Engineer: The surface our antibody Fv covers is a patch of strands and cysteine-rich loops on a PAAR domain-containing protein from Gammaproteobacteria.

The target sequence is: MRTIIQGKKVILVGDTTTTGGKVLSGSPLANQTQALARKGDPVFCPACKATGMISEGSTLANIAGVEIALEGHKVTCGCPDGCKLVASA

The starting design is: VH: QVQLVQSGAEVKKPGASVKVSCKASGYTFTEHNINWMRQAPGQGLEWMGWIVALDGEPTYADKFQGRVTFTLDTSISTAYMELSRLRSDDTAVYYCARGSFRGGRSPEYWGQGTLVTVSS VL: DVVMTQSPLSLPVTLGQPASISCRSSQSLLSRDGDTFLHWYLQKPGQSPQLLIYLGSNRASGVPDRFSGSGSGTDFTLKISRVEAEDVGVYYCMQTFSNGPTFGQGTKLEIK

Computed backbone of the complex, before any changes:
């Protein structure tokens, strides 16, 4: 079951983006089967052929002082039209 | 620590080809692009293209399309740039650089450069 | 191609004084999400280029706070608040907004 914070699902490694990207790495969380993504974690974007990063995070929840990433949070990659995180089911 | 180490200087005749290697360490090679730039003596930086290490897909600057080839050997974390039909104005220092995931594709970690001299 | 134009091309500066370098792009470098895909590099004599500023205004790791970047969609400025001897070299702006990145011509900073 995926944790919800501020009404949004947390992001795990392997989740996608609105530009077809994929979250590459994250931090372990004991009650998740995949590592949990945070602000600053890498995201590969095939649309702009670059690895970018998660550039937005929760203002309320963090792991080791680094904000937890949530669905709909911004990814800075190289796409002029922008890029947002998508939590997979 | 991220490190890019390039092959040594080359002297070539016009019409020959040159292949420069760029060995990467200190990061997951397939997560980042490798950029190639050059700089003729006393001149500015010129972007030649990049290769996506994840799938080996190159993008070439229009000026070099048809003369340059980027390849990879992911088993040894190494990128290659081959420039064919060399001319004297291809004399330059050639750089590889890893693109930044933090910085909007900006080349962040640069190799030491490889001087290629084309003389008749 | 996005054309990047720097000025001045040569910049003699007295130690301890401020310096300012301009860069103009032929099209906007601002994404819909508000990121500016403009970066600044310093190439010191005999060295590879080093990243100073990324995404318009962010200092790269280890870059002193006397360096700052600013600007809007097509007009960008790199400022050095107090020039030190180690700042000598050629400064380049670079855009990565398009899938054909381009550099400015460079600005050579010298101590006079």
């Amino acid at each position: 079951m995926r944790t919800i914070i501020q009404g949004k699902k947390v992001i795990l490694v392997g989740d996608t983006t609105t530009t077809g990207g994929k979250v590459l790495s994250g931090s372990p969380l004991a009650n998740q089967t995949q590592a949990l993504a945070r602000k600053g974690d890498p995201v590969f974007c095939p649309a702009c052929k670059a690895t970018g990063m998660i550039s937005e995070g929760s203002t309320l929840a963090n792991i080791a002082g680094v904000e937890i990433a949530l669905e709909g949070h911004k990814v800075t990659c190289g796409c002029p039209d922008g890029c947002k995180l998508v939590a997979s089911a | 620590q991220v490190q890019l180490v390039q092959s040594g200087a080359e002297v070539k005749k016009p019409g020959a080809s040159v292949k420069v290697s760029c060995k990467a360490s200190g990061y997951t090679f397939t997560e980042h692009n490798i950029n190639w730039m050059r700089q003729a003596p006393g001149q500015g930086l010129e972007w030649m293209g990049w290769i996506v290490a994840l799938d080996g897909e190159p993008t070439y600057a229009d000026k070099f399309q048809g003369r340059v080839t980027f390849t990879l050997d992911t088993s040894i974390s190494t990128a290659y740039m081959e420039l064919s039909r060399l001319r004297s104005d291809d004399t330059a220092v050639y750089y590889c650089a890893r693109g930044s995931f933090r910085g909007g594709r900006s080349p962040e970690y640069w190799g030491q450069g490889t001087l290629v001299t084309v003389s008749s | 191609d996005v054309v990047m134009t720097q000025s001045p091309l040569s910049l003699p500066v007295t130690l301890g004084q401020p310096a300012s370098i301009s860069c103009r792009s032929s099209q906007s470098l601002l994404s819909r999400d508000g990121d500016t895909f403009l970066h600044w590099y310093l190439q010191k004599p005999g060295q590879s280029p080093q990243l100073l500023i990324y995404l318009g205004s962010n200092r790269a790791s280890g870059v002193p706070d006397r360096f700052s970047g600013s600007g809007s969609g097509t007009d960008f400025t790199l400022k050095i608040s107090r020039v030190e001897a180690e700042d000598v070299g050629v400064y380049y702006c670079m855009q990565t907004f398009s899938n054909g990145p381009t550099f400015g011509q460079g600005t050579k900073l010298e101590i006079k």

How do they meet?

Analyst: The heavy chain mainly covers the strands, around target Phe44 and Lys49 to Met53, while the light chain covers the loop from target Lys74 to Lys84. Numbering is sequential along each chain rather than by an antibody scheme. All structures and outcomes here are computed predictions, untested by experiment.

Engineer: Would the heavy-chain p.Phe101Tyr/p.Arg105Ile mutant bind less well than the starting design?

Analyst: Yes, it is predicted to bind less well. Heavy-chain Phe101 lies against target Pro42 and Thr51 to Met53, and heavy-chain Arg105 hydrogen-bonds to the backbone of target Cys48. Isoleucine's side chain cannot make that bond, but the mutant's placement is uncertain, and neither mutation can be blamed alone. The start remains the working design.

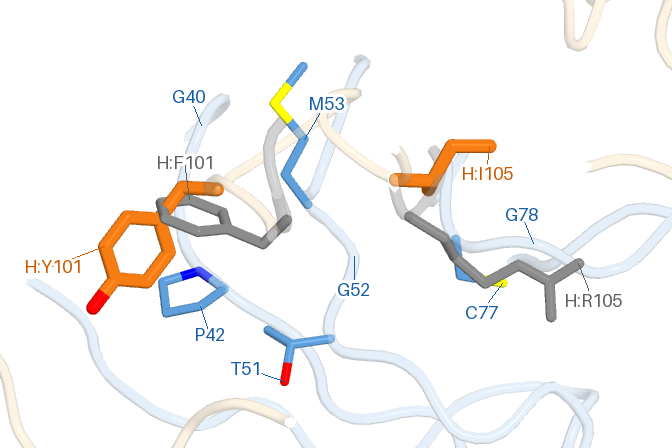
Heavy-chain p.Phe101Tyr/p.Arg105Ile overlaid on the earlier pose near target Pro42, Met53 and Gly78, with old side chains gray, new ones orange and target residues blue. Here and below, any dashes link polar atoms that lie close in one sampled model; a bond that most other predictions lack is treated as absent in the text.

Engineer: Would light-chain p.Phe37Tyr hurt the binder's grip?

Analyst: Yes, predicted binding weakens sharply. The phenylalanine rests on target Cys77 and Gly78, and the mutant has no reliable pose. Tyrosine adds only a hydroxyl, which suggests this spot lacks room or a partner for it.

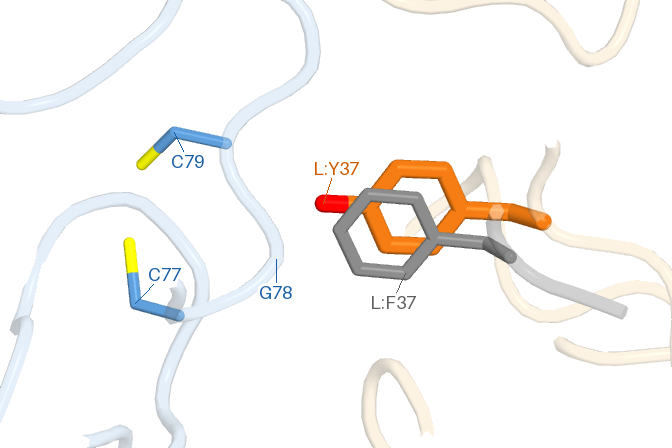
Light-chain p.Phe37Tyr beside target Cys77, Gly78 and Cys79.

Engineer: What happens to binding with heavy-chain p.Arg102Lys?

Analyst: It likely stays put in the model. Both side chains lean on target Met53, so their long hydrocarbon stems may matter more than their tips. The working design keeps arginine.

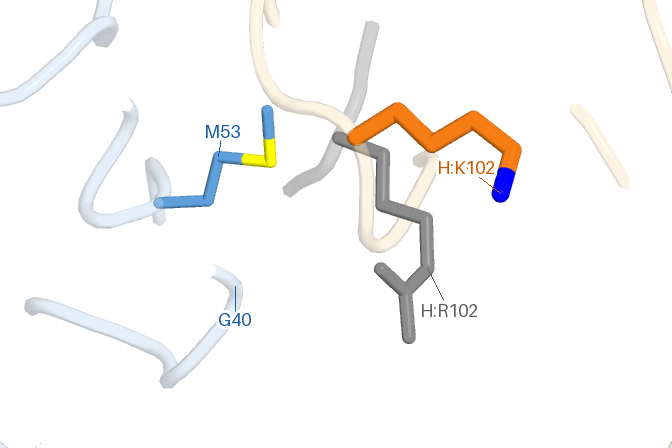
Heavy-chain p.Arg102Lys near target Gly40 and Met53.

Engineer: Would heavy-chain p.Ser100Arg/light-chain p.Phe97Pro bind less well than the working design?

Analyst: Yes, far less well, by prediction. The serine only grazes target Thr51, while the phenylalanine meets target Pro80. The new contacts are uncertain, but arginine may crowd the interface, and proline removes an aromatic surface while constraining the loop.

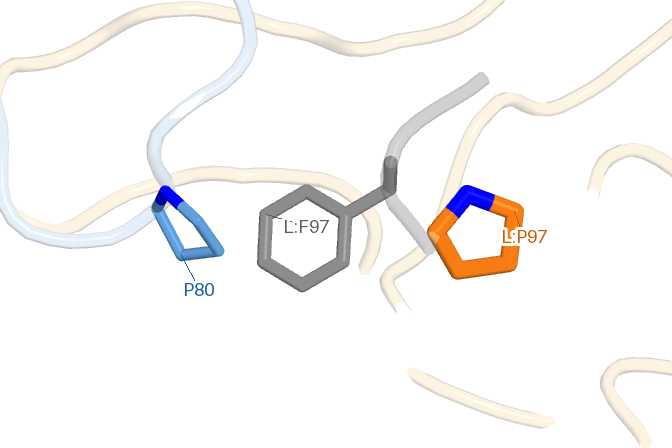
Light-chain p.Phe97Pro overlaid on the earlier pose beside target Pro80.

Engineer: Would heavy-chain p.Asn33Ile loosen the grip?

Analyst: Yes, it is expected to weaken binding. The asparagine hydrogen-bonds to the backbone of target Lys49. The mutant cannot be placed with confidence, but a nonpolar side chain would plausibly leave that backbone group without a partner.

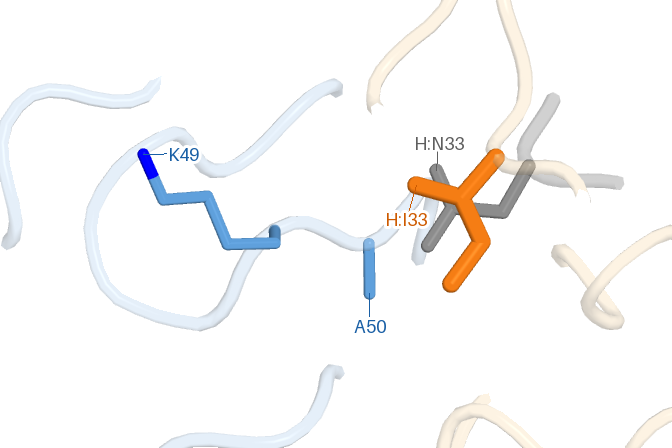
Heavy-chain p.Asn33Ile beside target Lys49 and Ala50.

Engineer: What happens to binding with light-chain p.Arg32Lys?

Analyst: Predicted binding goes up, and this mutant becomes the working design. Lysine keeps the backbone hydrogen bond with target Pro80 and the packing against target Asp81, and adds a salt bridge to that aspartate. The charge is unchanged, so lysine's geometry probably fits better. Elsewhere, heavy-chain Glu57 gains a salt bridge with target Lys49.

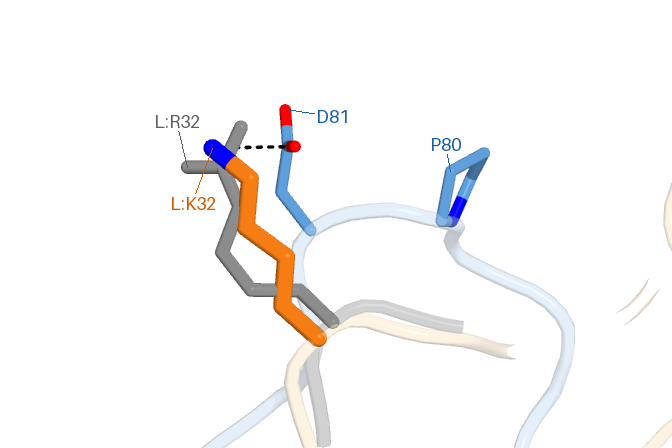
Light-chain p.Arg32Lys beside target Pro80 and Asp81.

Engineer: Would heavy-chain p.Glu31Tyr/p.Gly99Ser/p.Phe101Leu bind less well than that?

Analyst: No, it is predicted to bind better, and all three mutations carry forward. Tyrosine keeps glutamate's contact with target Leu24 and its backbone hydrogen bond to target Thr51, and also reaches target Pro42, a nonpolar surface suited to a ring. Leucine sits against target Thr51 and Met53, giving up phenylalanine's Pro42 contact and backbone bond with Met53. Heavy-chain position 99 has no stable contact either way, and light-chain Asp33 loses a backbone bond to target Lys74. No single mutation can take the credit.

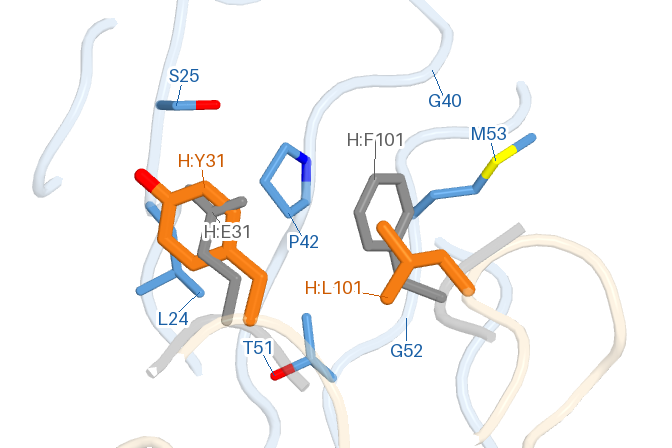
Heavy-chain p.Glu31Tyr/p.Phe101Leu among target Leu24, Pro42, Thr51 and Met53.

Engineer: Would heavy-chain p.Tyr31Asp/p.Asp55Arg with light-chain p.Asp33Tyr hurt the grip?

Analyst: Yes, modelled binding falls steeply, with no dependable pose. The mutant removes the ring covering target Leu24 and Pro42, and the light-chain carboxylate that pairs with target Lys84. Either loss could matter. Heavy-chain Asp55 only brushes target Phe44, though reversing its charge may also contribute.

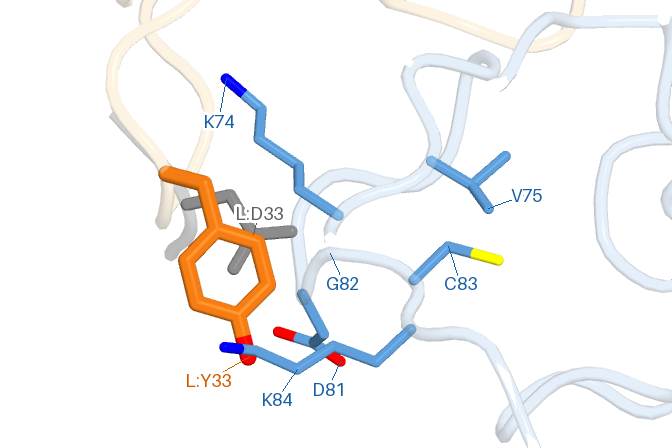
Light-chain p.Asp33Tyr near target Lys74, Cys83 and Lys84.

Engineer: What happens to binding in the heavy-chain p.Leu54Ile/p.Arg105Tyr mutant?

Analyst: It is expected to rise, and both mutations join the working design. Isoleucine touches target Leu24 and Phe44, as leucine does. Tyrosine trades arginine's hydrogen bond to the target's Cys48 backbone for one to its Gly78 backbone, and spreads over target Cys48, Ala50, Thr51 and Cys77. That broader fit may help, although the mutations are not separated.

Nearby, heavy-chain Asn33 gains a bond to the backbone of target Thr51, and heavy-chain Trp50 and Asp55 settle against target Ala50 and Phe44, respectively. Packing is lost between heavy-chain Val52 and target Lys49, and between light-chain Ser31 and target Pro80.

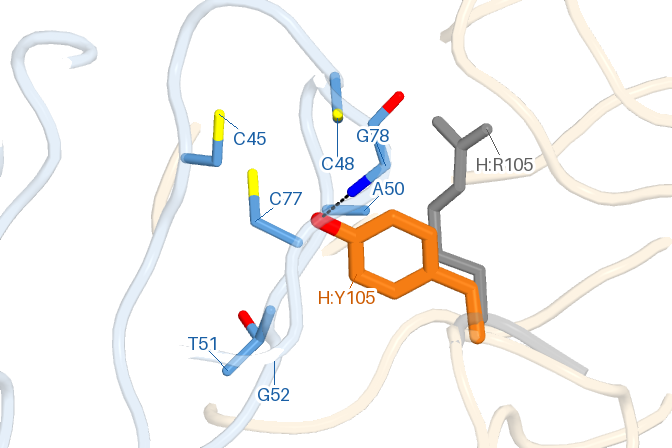
Heavy-chain p.Arg105Tyr among target Cys48, Ala50, Thr51, Cys77 and Gly78.

Engineer: Would heavy-chain p.Arg102Lys/light-chain p.Asp33Pro bind less well than the working design?

Analyst: Yes, far less well in the predictions. Lysine still meets target Met53 and is neutral alone in the earlier mutant, which points to the proline. It keeps aspartate's packing against target Lys74 and Gly82, but loses the salt bridge to target Lys84 and the bond to the target's Cys83 backbone. Heavy-chain Tyr31 also loses its hydrogen bond, and heavy-chain Asp55 its packing.

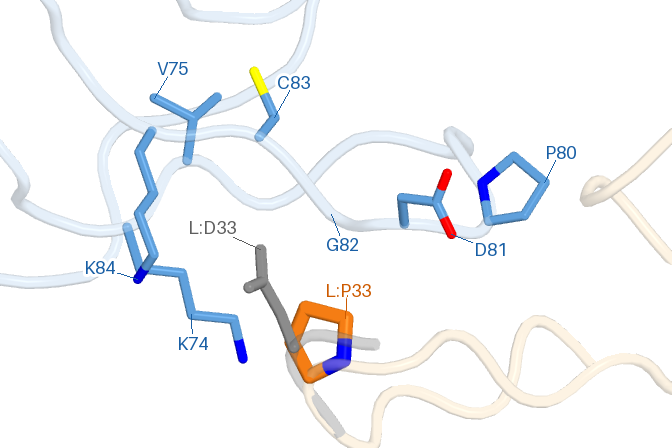
Light-chain p.Asp33Pro near target Lys74, Gly82, Cys83 and Lys84.

Engineer: Would heavy-chain p.Tyr31Ile/p.Ile54Phe/p.Pro58Asp hurt the binder's hold?

Analyst: Yes, computed binding weakens. Isoleucine keeps tyrosine's contacts with target Pro42 and Thr51 but no longer reaches target Leu24 and Ser25. Phenylalanine at position 54 finds no new partners, position 58 stays marginal, and heavy-chain Asp55 slips off target Phe44. Reduced coverage is one possible cause.

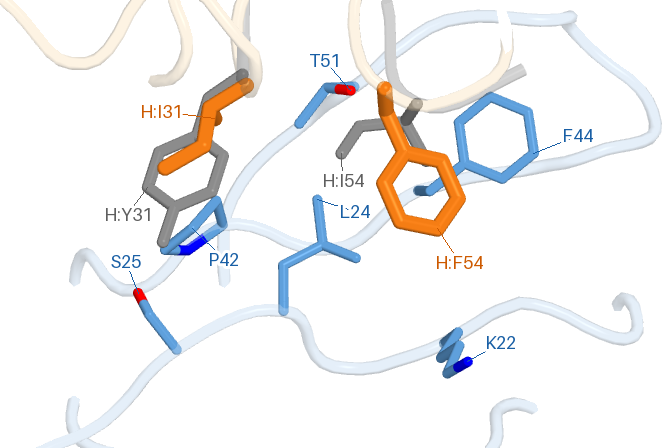
Heavy-chain p.Tyr31Ile/p.Ile54Phe near target Leu24, Ser25, Pro42 and Phe44.

Engineer: What does light-chain p.Ser31Tyr/p.Asp33Ser do to binding?

Analyst: It is predicted to go down a long way, and the pose is unresolved. Light-chain Ser31 skims target Cys79 and Pro80, where tyrosine may be too bulky. Serine at position 33 is polar but uncharged, so it cannot replace the salt bridge to target Lys84.

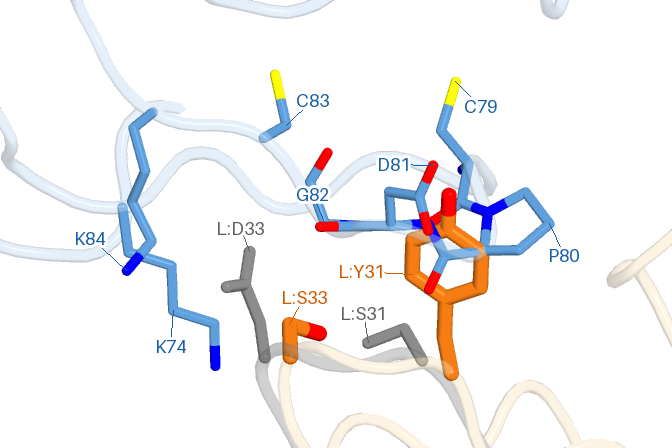
Light-chain p.Ser31Tyr/p.Asp33Ser overlaid on the earlier pose near target Cys79, Pro80 and Lys84.

Engineer: Would heavy-chain p.Val52Asp/p.Gly104Thr with light-chain p.Phe37Tyr bind less well?

Analyst: Yes, much less well, according to the model, which gives no trustworthy placement. Aspartate puts a charge where valine meets target Phe44, and threonine adds bulk where glycine grazes target Thr76. The light-chain mutation, beside target Thr76 to Gly78, is already very damaging alone, so the others' effects are unclear.

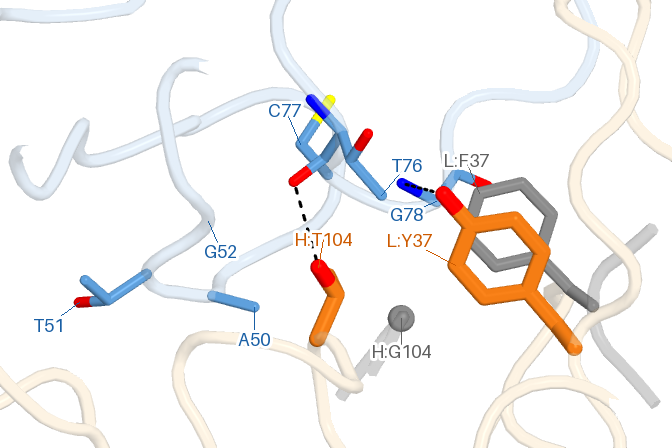
Light-chain p.Phe37Tyr/heavy-chain p.Gly104Thr near target Thr76, Cys77 and Gly78.

Engineer: Would heavy-chain p.Leu101Ser/p.Gly104Leu with light-chain p.Phe97Glu weaken the grip?

Analyst: Yes, the expected loss is large. Serine offers less surface than leucine to target Thr51 and Met53, replacing glycine may strain the loop, and glutamate brings a charge where a ring covers target Gly78 to Pro80. Without a settled pose, these remain possibilities.

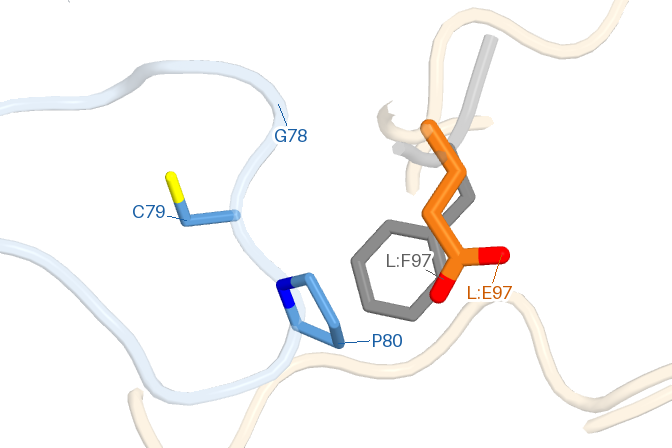
Light-chain p.Phe97Glu beside target Gly78, Cys79 and Pro80.

Engineer: What happens with heavy-chain p.Leu101Asn/light-chain p.Ser98Thr?

Analyst: Predicted binding drops greatly, and the new contacts cannot be assigned. Asparagine is about leucine's size but polar, probably a poor match for target Met53. The serine makes only glancing contact with target Gly78 and Pro80, but threonine's extra methyl could matter too.

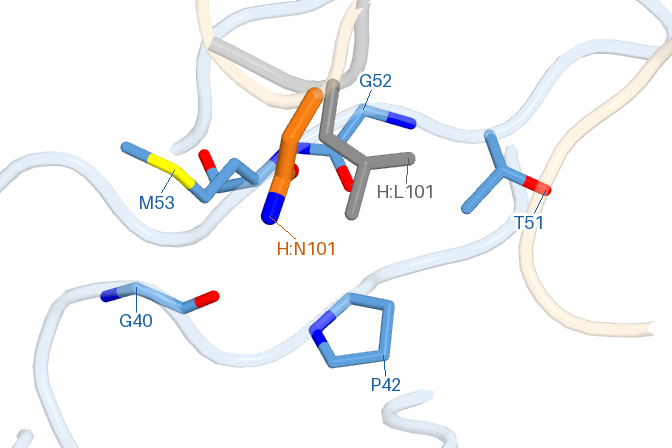
Heavy-chain p.Leu101Asn overlaid on the earlier pose near target Pro42, Thr51 and Met53.

Engineer: Would heavy-chain p.Pro58Asp alone bind less well than the working design?

Analyst: Yes, less well, by prediction. Both residues scarcely reach target Lys49, so the contacts do not explain it. Proline may support the loop's shape, and its loss may also contribute to the earlier triple mutant's decline.

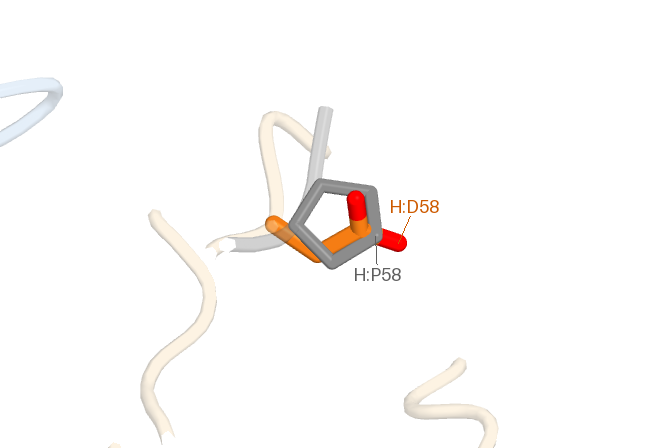
Heavy-chain p.Pro58Asp, with no target residue close enough to be drawn.

Engineer: Would heavy-chain p.Asp55Phe/p.Leu101His hurt the grip?

Analyst: Yes, modelled binding is far weaker. Phenylalanine touches target Phe44, as aspartate does, while histidine keeps target Met53 but exchanges target Thr51 for Pro42. Heavy-chain Tyr105 gains target Gly52, but heavy-chain Tyr31 loses target Leu24 and its bond to Thr51, and heavy-chain Asn33 loses its bond to target Lys49. The pair seems to unsettle its neighbours.

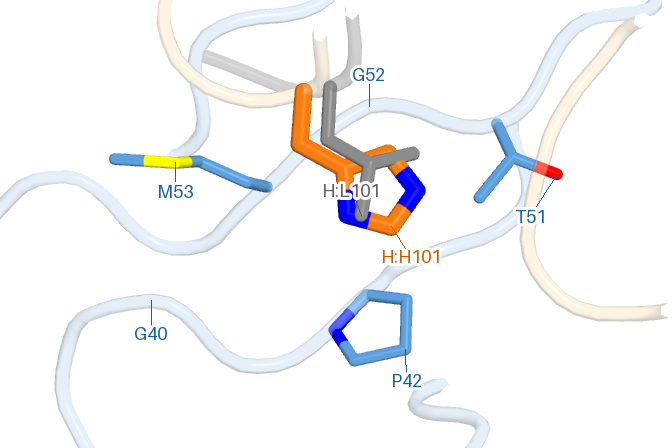
Heavy-chain p.Leu101His near target Pro42, Thr51 and Met53.

Engineer: Which design comes out best overall?

Analyst: The one carrying heavy-chain p.Glu31Tyr/p.Leu54Ile/p.Gly99Ser/p.Phe101Leu/p.Arg105Tyr and light-chain p.Arg32Lys. It is predicted to bind far better than the start, with a confidently modelled interface.

Its sequence is: VH: QVQLVQSGAEVKKPGASVKVSCKASGYTFTYHNINWMRQAPGQGLEWMGWIVAIDGEPTYADKFQGRVTFTLDTSISTAYMELSRLRSDDTAVYYCARSSLRGGYSPEYWGQGTLVTVSS VL: DVVMTQSPLSLPVTLGQPASISCRSSQSLLSKDGDTFLHWYLQKPGQSPQLLIYLGSNRASGVPDRFSGSGSGTDFTLKISRVEAEDVGVYYCMQTFSNGPTFGQGTKLEIK

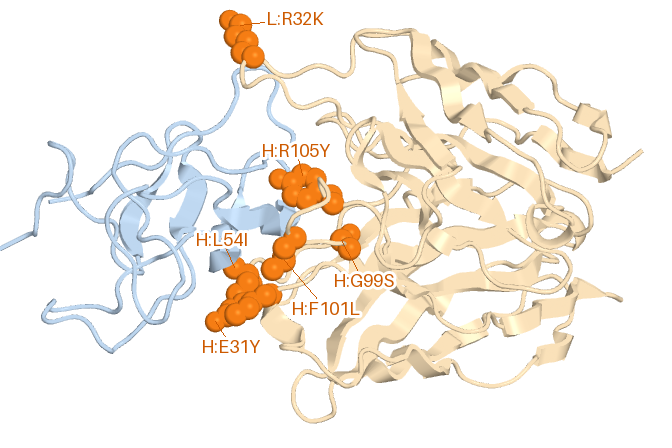
The whole final complex, with the target pale blue, the binder pale orange and side chains that differ from the start as orange spheres.

Engineer: So what does this target want from a binder?

Analyst: From the heavy chain, the predictions favor nonpolar coverage combined with hydrogen bonds to the target's backbone. That means Tyr31 over target Leu24 and Pro42, aliphatic residues at 52 and 54 against target Phe44, and Leu101 against target Met53. Heavy-chain Asn33 and Tyr105 bond to backbone groups, and heavy-chain Glu57 pairs with target Lys49. Several of these preferences rest on combined mutations.

From the light chain, they favor complementary charges: Lys32 for target Asp81, Asp33 for target Lys84, and the unvaried Asp35 for target Lys74. Phenylalanines at light-chain 37 and 97 cover target Thr76 to Pro80.

They argue against a hydroxyl on light-chain Phe37, isoleucine at heavy-chain 33 and aspartate at heavy-chain 58, each harmful alone. They also disfavor replacing light-chain Asp33 or putting a polar residue at heavy-chain 101, since every such mutant fares worse, though always alongside other mutations.